Mutations in a nanobody designed against a bacterial DUF5659 domain-containing protein

Target sequence: MEKEQKNSFFHCYSFNLYHFLKSQGFNYIKKSKNKTNNLTYFTFEKSEELNKTINTWNELKEKSKMEEL

Starting nanobody (VHH) sequence: QVQLVESGGGVVQPGRSLRLSCAASGSISGISAMGWYRQAPGKQRELVASIDIDYGDTNYADSVKGRFTISRDNSKNTMYLQMNSLKPEDTAVYYCYALDLDDSGDYVVIGTLYWGQGTQVTVSS

In the starting complex, the nanobody's CDR3 paired backbone to backbone with the target strand running through Q5, N7, F9 and H11. CDR2 lay against a lysine-rich stretch of the target from N27 to K35, and CDR3 residue L99 reached between these regions to touch target F9 and I29. All structures, and every gain, loss or tie reported here, were computational estimates rather than measurements. Numbering is sequential along each chain, not by an antibody scheme, and residues belong to the nanobody unless marked as the target's.

Candidate 1. V108W, in CDR3, left predicted binding essentially unchanged and was not kept. Valine had rested against target K46, while the larger indole also reached target F9, F10 and helix residue I54. Elsewhere, S32 and D52 lost interactions with target K30, which may have offset the added nonpolar contact.

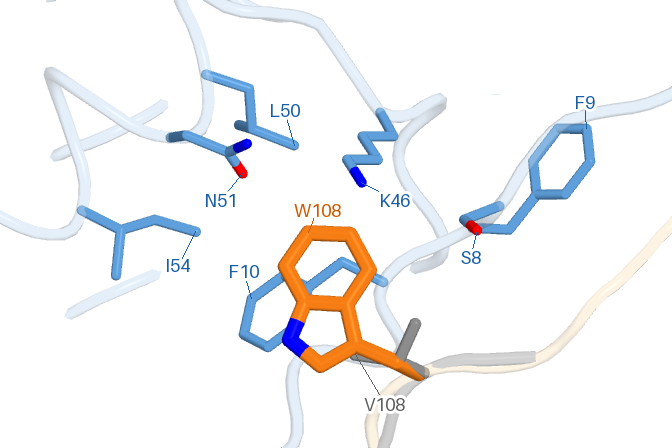
V108W near target F9, F10, K46 and I54, with the old side chain in gray, the new one in orange and target residues in blue. Here and below, any dashes link polar atoms that lie close in one sampled model; the text goes by what most predictions agree on, which may be fewer bonds.

Candidate 2. N59G, in CDR2, was predicted to improve binding and became the best design so far. Asparagine had hydrogen-bonded to target N27 and Y28, whereas glycine only grazed Y28. Meanwhile Y97 gained packing against target I29, and L99 against target K30. Removing the side chain may have let these neighbors settle closer, outweighing the lost hydrogen bonds.

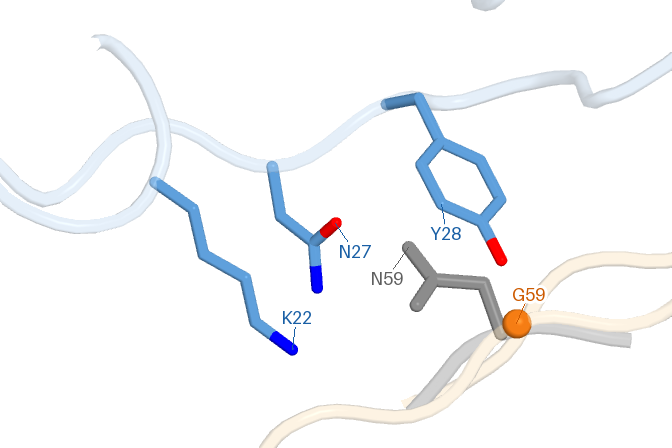
N59G beside target N27 and Y28.

Candidate 3. With T58V in CDR2 and L99I, L101M and D103E in CDR3, the nanobody was less likely to bind, by the model, than candidate 2. E103 gained a salt bridge to target K35, but position 58 lost its backbone hydrogen bond to target Y28. I99 no longer reached target K30, and M101 exchanged target H11 for T43. No single mutation could be blamed, and the set was dropped.

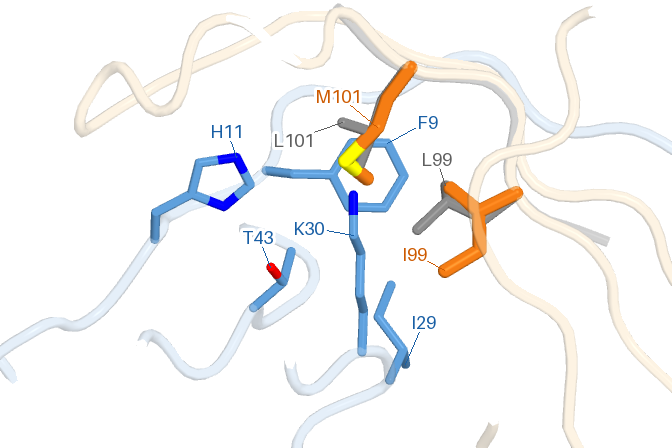
L101M and L99I with target F9, H11, I29, K30 and T43.

Candidate 4. L113F, in CDR3, was expected to hurt binding and was discarded. Phenylalanine kept leucine's backbone bond to target Q5 and its contact with target F9, and extended to target I29 and E45. However, Y97 lost its packing against target I29, and L99 against target K30, suggesting that the ring crowded an already occupied space.

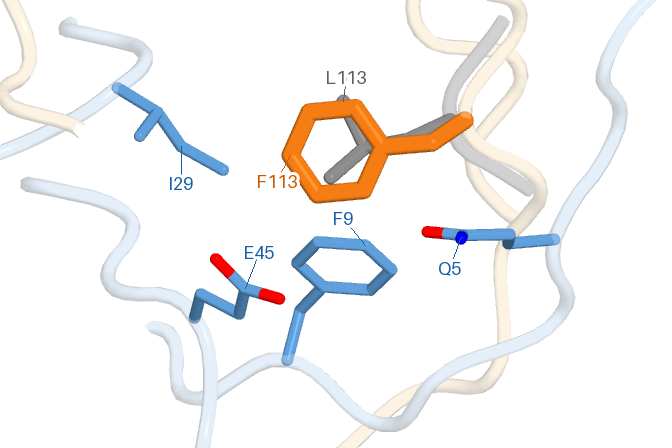
L113F among target Q5, F9, I29 and E45.

Candidate 5. The CDR3 mutation T112Y came out far behind candidate 2 in the prediction. Threonine had touched target E4, and tyrosine spread across Q5 and K6 as well. Farther away, the backbone bonds from T58 to target Y28 and from Y60 to target N27 disappeared. The bulky ring may have shifted the whole nanobody, though its own contacts showed no obvious fault.

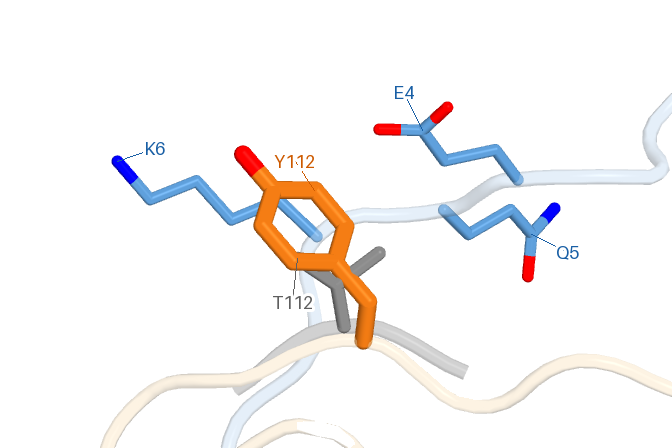
T112Y alongside target E4, Q5 and K6.

Candidate 6. Combining D52N in CDR2 with L101D, T112Y and L113D in CDR3 gave a much weaker expected binder, which was rejected. N52 added a hydrogen bond to the target K31 backbone, and D101 bonded to target H11 and paired with target K30. Yet both leucines' contacts with target F9 were gone, and D113 sat near the like charge of target E45. Losing nonpolar cover plausibly hurt, although T112Y had already been costly alone.

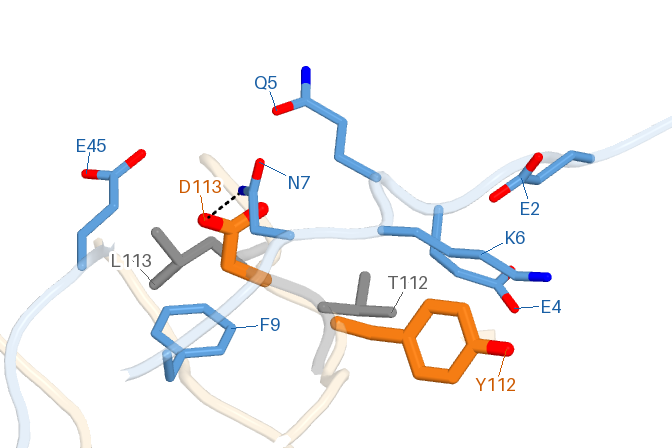
L113D and T112Y with target E4, Q5, K6, N7, F9 and E45.

Candidate 7. D52E and G59Q in CDR2, with Y97R and L113V in CDR3, were together predicted to impair binding and were not retained. E52 kept the hydrogen bond to target S32, Q59 made one to target Y28, and V113 still touched target F9. R97 formed a salt bridge with target E45 but gave up tyrosine's packing and hydrogen bond at target I29. The new polar contacts apparently did not compensate for that and other losses.

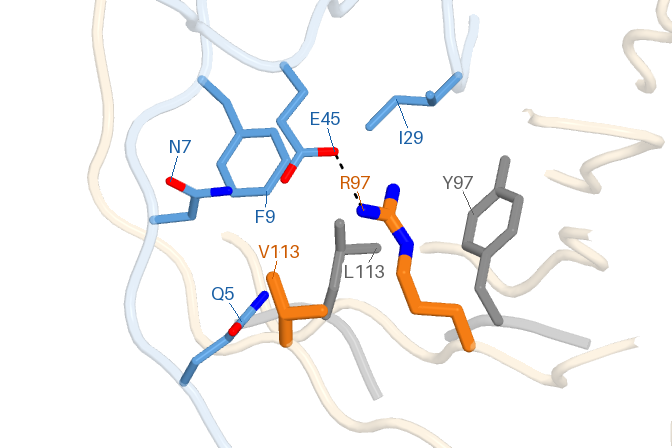
L113V and Y97R near target F9, I29 and E45.

Candidate 8. Y107G, in CDR3, made binding far less likely, by the model, so candidate 2 remained the best design so far. The backbone bond to target H11 survived, but the ring's contact with target Y13 was removed. T58 and Y60 also lost their backbone bonds to the target, hinting at a wider shift in this sequence context.

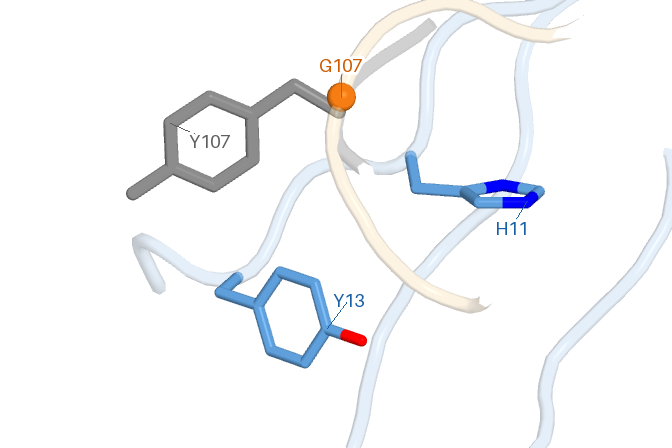
Y107G beside target H11 and Y13.

Candidate 9. Y107G, V108W, I110E and Y114H, all in CDR3, came out ahead in the prediction and were carried forward together. Where valine had made only glancing contact, W108 lay against target F9, F10, K46, L50, N51 and I54. G107 kept the backbone bond to target H11, while E110 and H114 touched the target more lightly than their predecessors. Framework Y37 gained a hydrogen bond to target E45. Since V108W alone had been neutral in the starting design and Y107G alone strongly unfavorable, the benefit seemed to depend on context. Glycine might have given the tryptophan freedom to settle, but no variant isolated that pairing.

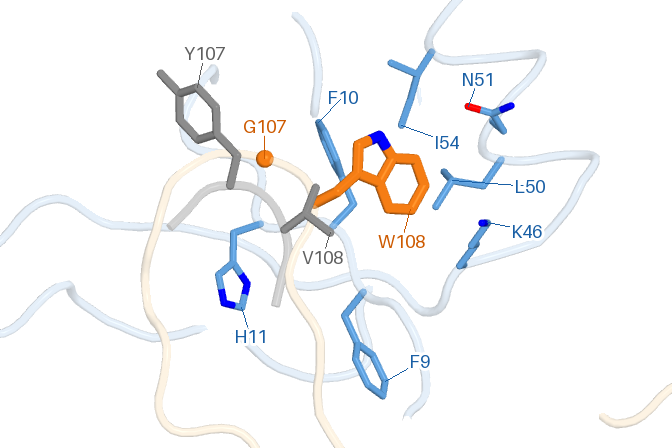
V108W and Y107G with target F9, F10, H11, K46, L50, N51 and I54.

Candidate 10. L113A, in CDR3, was predicted to impair binding severely relative to candidate 9 and was dropped. Leucine had only brushed target N7, F9 and E45 in that model, and alanine made just a backbone bond to target Q5. The bond from Y37 to target E45 was lost, as was packing by L47 and S50. Leucine may therefore have filled space that supported the surrounding interface.

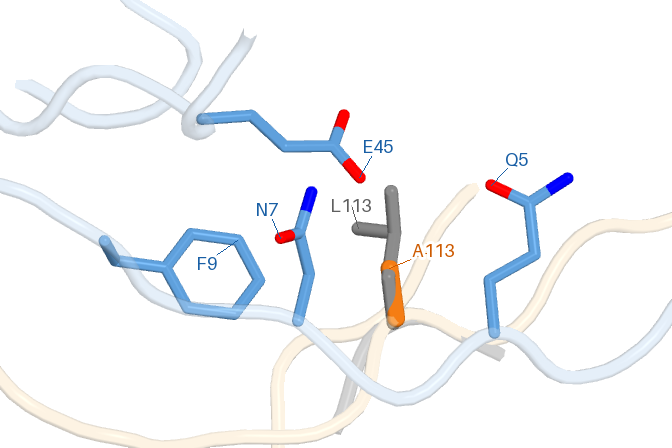
L113A near target Q5, N7, F9 and E45.

Candidate 11. A much weaker binder was expected from G111L in CDR3, which was also set aside. Leucine preserved glycine's backbone bond to target N7 and added contact with target F9, but L101 lost F9 and L99 lost target I29. The new side chain seemed to displace existing hydrophobic partners.

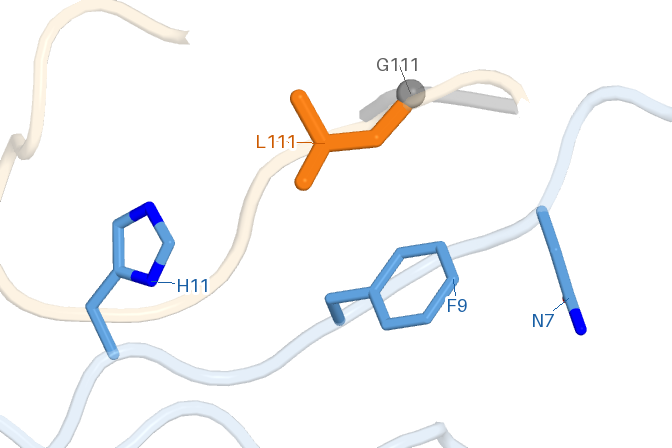
G111L next to target N7, F9 and H11.

Candidate 12. S104D, in CDR3, was expected to help binding and gave the new best design so far. Serine had hydrogen-bonded to target N34 and leaned against target Y41. Aspartate stayed in contact with both, kept the backbone bond to target Y13, and formed hydrogen bonds to Y41 and the target K35 backbone. A short carboxylate probably suited this spot because it could accept bonds from both a hydroxyl and a backbone amide.

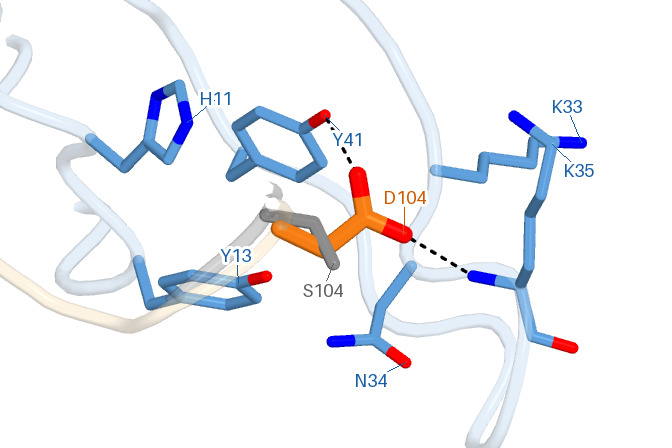
S104D among target Y13, N34, K35 and Y41.

Candidate 13. The prediction for D106E, in CDR3, was level with candidate 12, which stayed in place. Either acid rested against target Y13, so the extra methylene apparently offered little. D104 traded its hydrogen bond with target Y41 for a backbone bond to target N34.

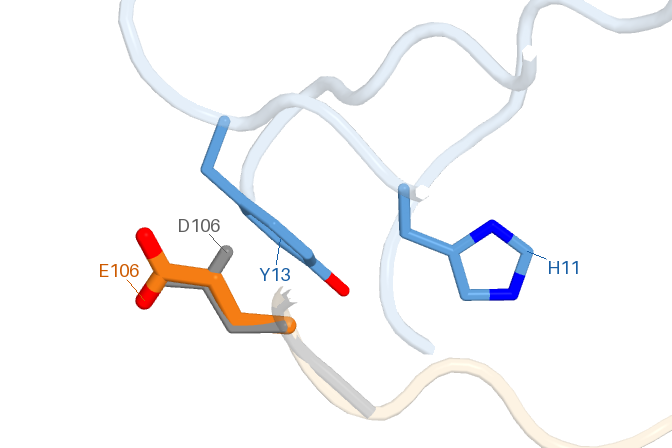
D106E beside target H11 and Y13.

Candidate 14. Y55F, D57N and G59S in CDR2, plus G107D in CDR3, fell far behind in the prediction and were rejected. F55 added target K35 to its contact with target K33, S59 met target Y28, and D107 kept the backbone bond to target H11. N57 lost aspartate's contact with target K31, and the salt bridge from framework R45 to target E45 vanished. Removing an acid near the target lysines may have contributed, but the effects could not be separated.

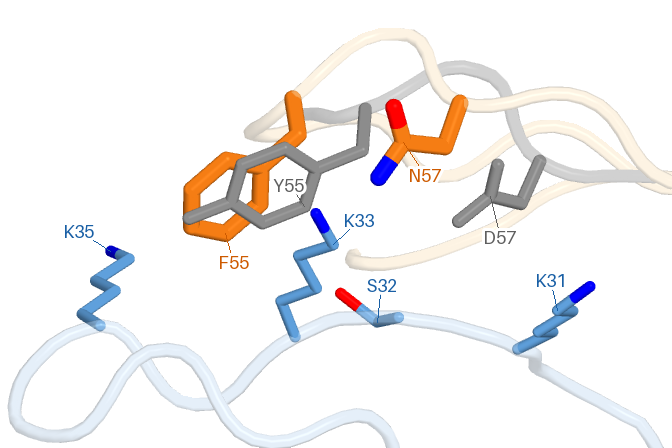
Y55F and D57N with target K31, S32, K33 and K35.

Candidate 15. With L101D, G105D, G107D and E110S in CDR3, the model rated binding much less likely, and none was kept. D101 again replaced packing against target F9 with polar contacts to target H11 and K30. D105 bonded to target N34 and D107 touched target F10, but S110 lost glutamate's hydrogen bond to target S8. D103 and D104 also lost backbone bonds to the target, perhaps because so many neighboring acids distorted the loop.

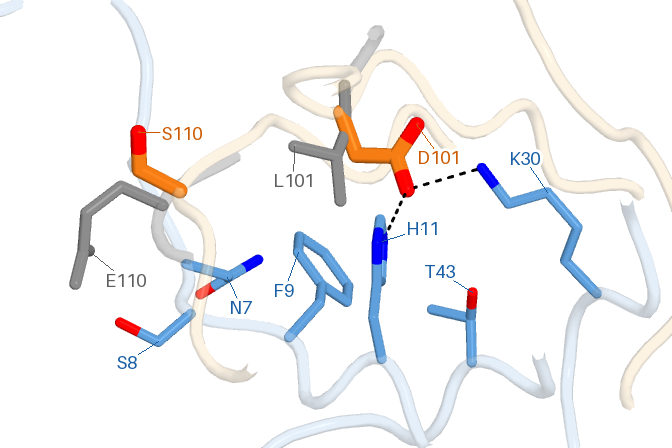
L101D and E110S near target S8, F9, H11 and K30.

Candidate 16. A33P in CDR1, D54E in CDR2, and D104F and L113A in CDR3 were expected to hurt binding greatly and were discarded. P33 and E54 preserved the contacts with target K30 and K35, respectively. F104 kept only the backbone bond to target Y13, and A113 lost leucine's packing against target F9 and E45. Both losses were plausible causes, and L113A had already been strongly unfavorable alone.

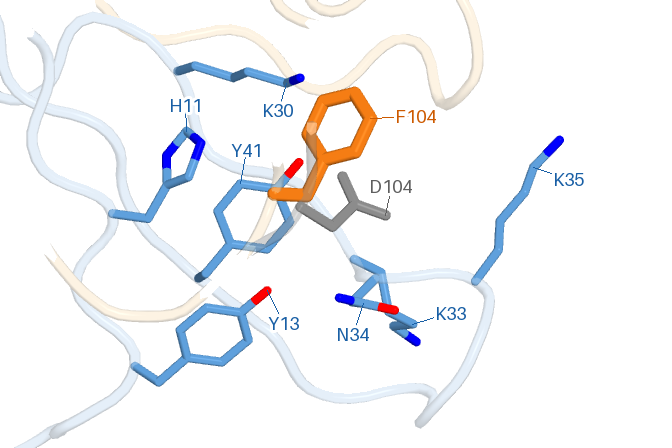
D104F with target Y13, N34, K35 and Y41.

Candidate 17. S50A, in CDR2, made no appreciable difference to predicted binding and was not adopted. Alanine sat against target I29 as serine had. The serine of candidate 12 made no hydrogen bond to the target, so its hydroxyl appeared dispensable.

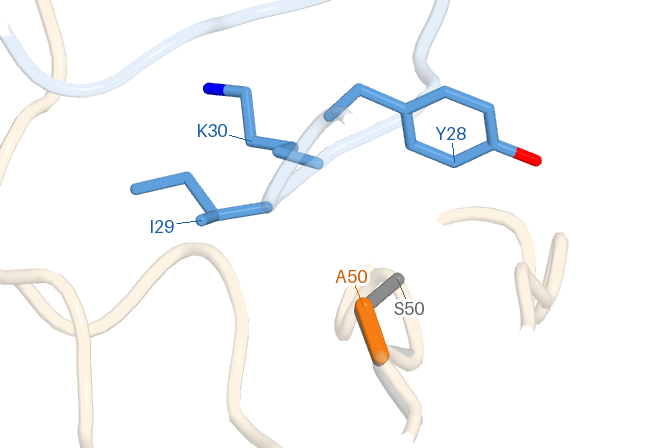
S50A beside target Y28, I29 and K30.

Candidate 18. S50G, at the same CDR2 position, was expected to bind about as well as candidate 12 and did not replace it. Glycine hardly reached target I29, and L99 lost target I29 and K30. These contacts were picked up by L113 and D52, respectively, which may explain the tie.

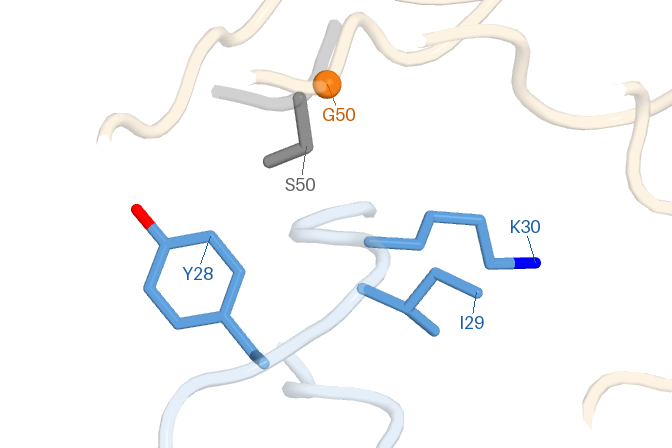
S50G near target Y28, I29 and K30.

Candidate 12 was the best design overall, carrying N59G, S104D, Y107G, V108W, I110E and Y114H. It came out far ahead of the starting nanobody in the prediction, with a confidently modelled interface.

Final nanobody sequence: QVQLVESGGGVVQPGRSLRLSCAASGSISGISAMGWYRQAPGKQRELVASIDIDYGDTGYADSVKGRFTISRDNSKNTMYLQMNSLKPEDTAVYYCYALDLDDDGDGWVEGTLHWGQGTQVTVSS

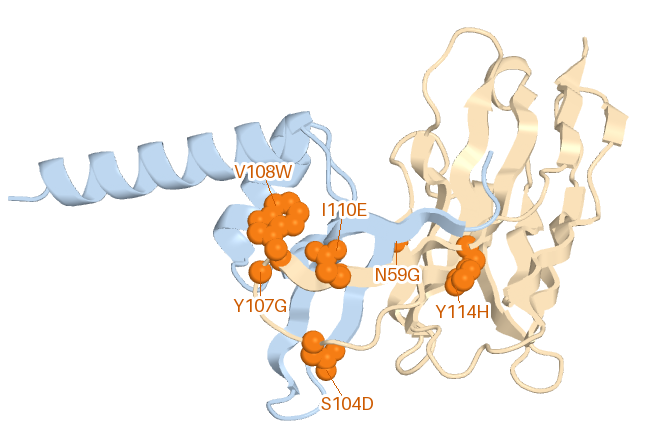
The final complex, with the target in pale blue, the nanobody in pale orange and side chains that differ from the start as orange spheres.

Overall, the predictions favored a CDR3 that paired with the target's K3 to H11 backbone through G107, V109, G111 and L113, continuing into framework W115. Around target F9 and I29 they favored closely fitted hydrophobic residues: Y97, L99, L101 and L113. Leucine outperformed both a larger and a smaller side chain at 113. Tryptophan at 108 reached the target's L50 to I54 helix, but gave a predicted gain only alongside G107, E110 and H114.

At the polar margins, the predictions favored aspartate at 104 for hydrogen bonding around target K35 and Y41, and glycine over asparagine at 59. Acids at 52, 54 and 57 remained along the target's lysine-rich stretch. Position 50 tolerated serine, alanine or glycine, and 106 either acid. The changes to avoid were added bulk at 111 or 112, glycine at 107 on its own and, judging only from combinations, charged replacements for the residues covering target F9 and I29. Extra contacts at a mutated position often came with a worse prediction when established contacts elsewhere were lost.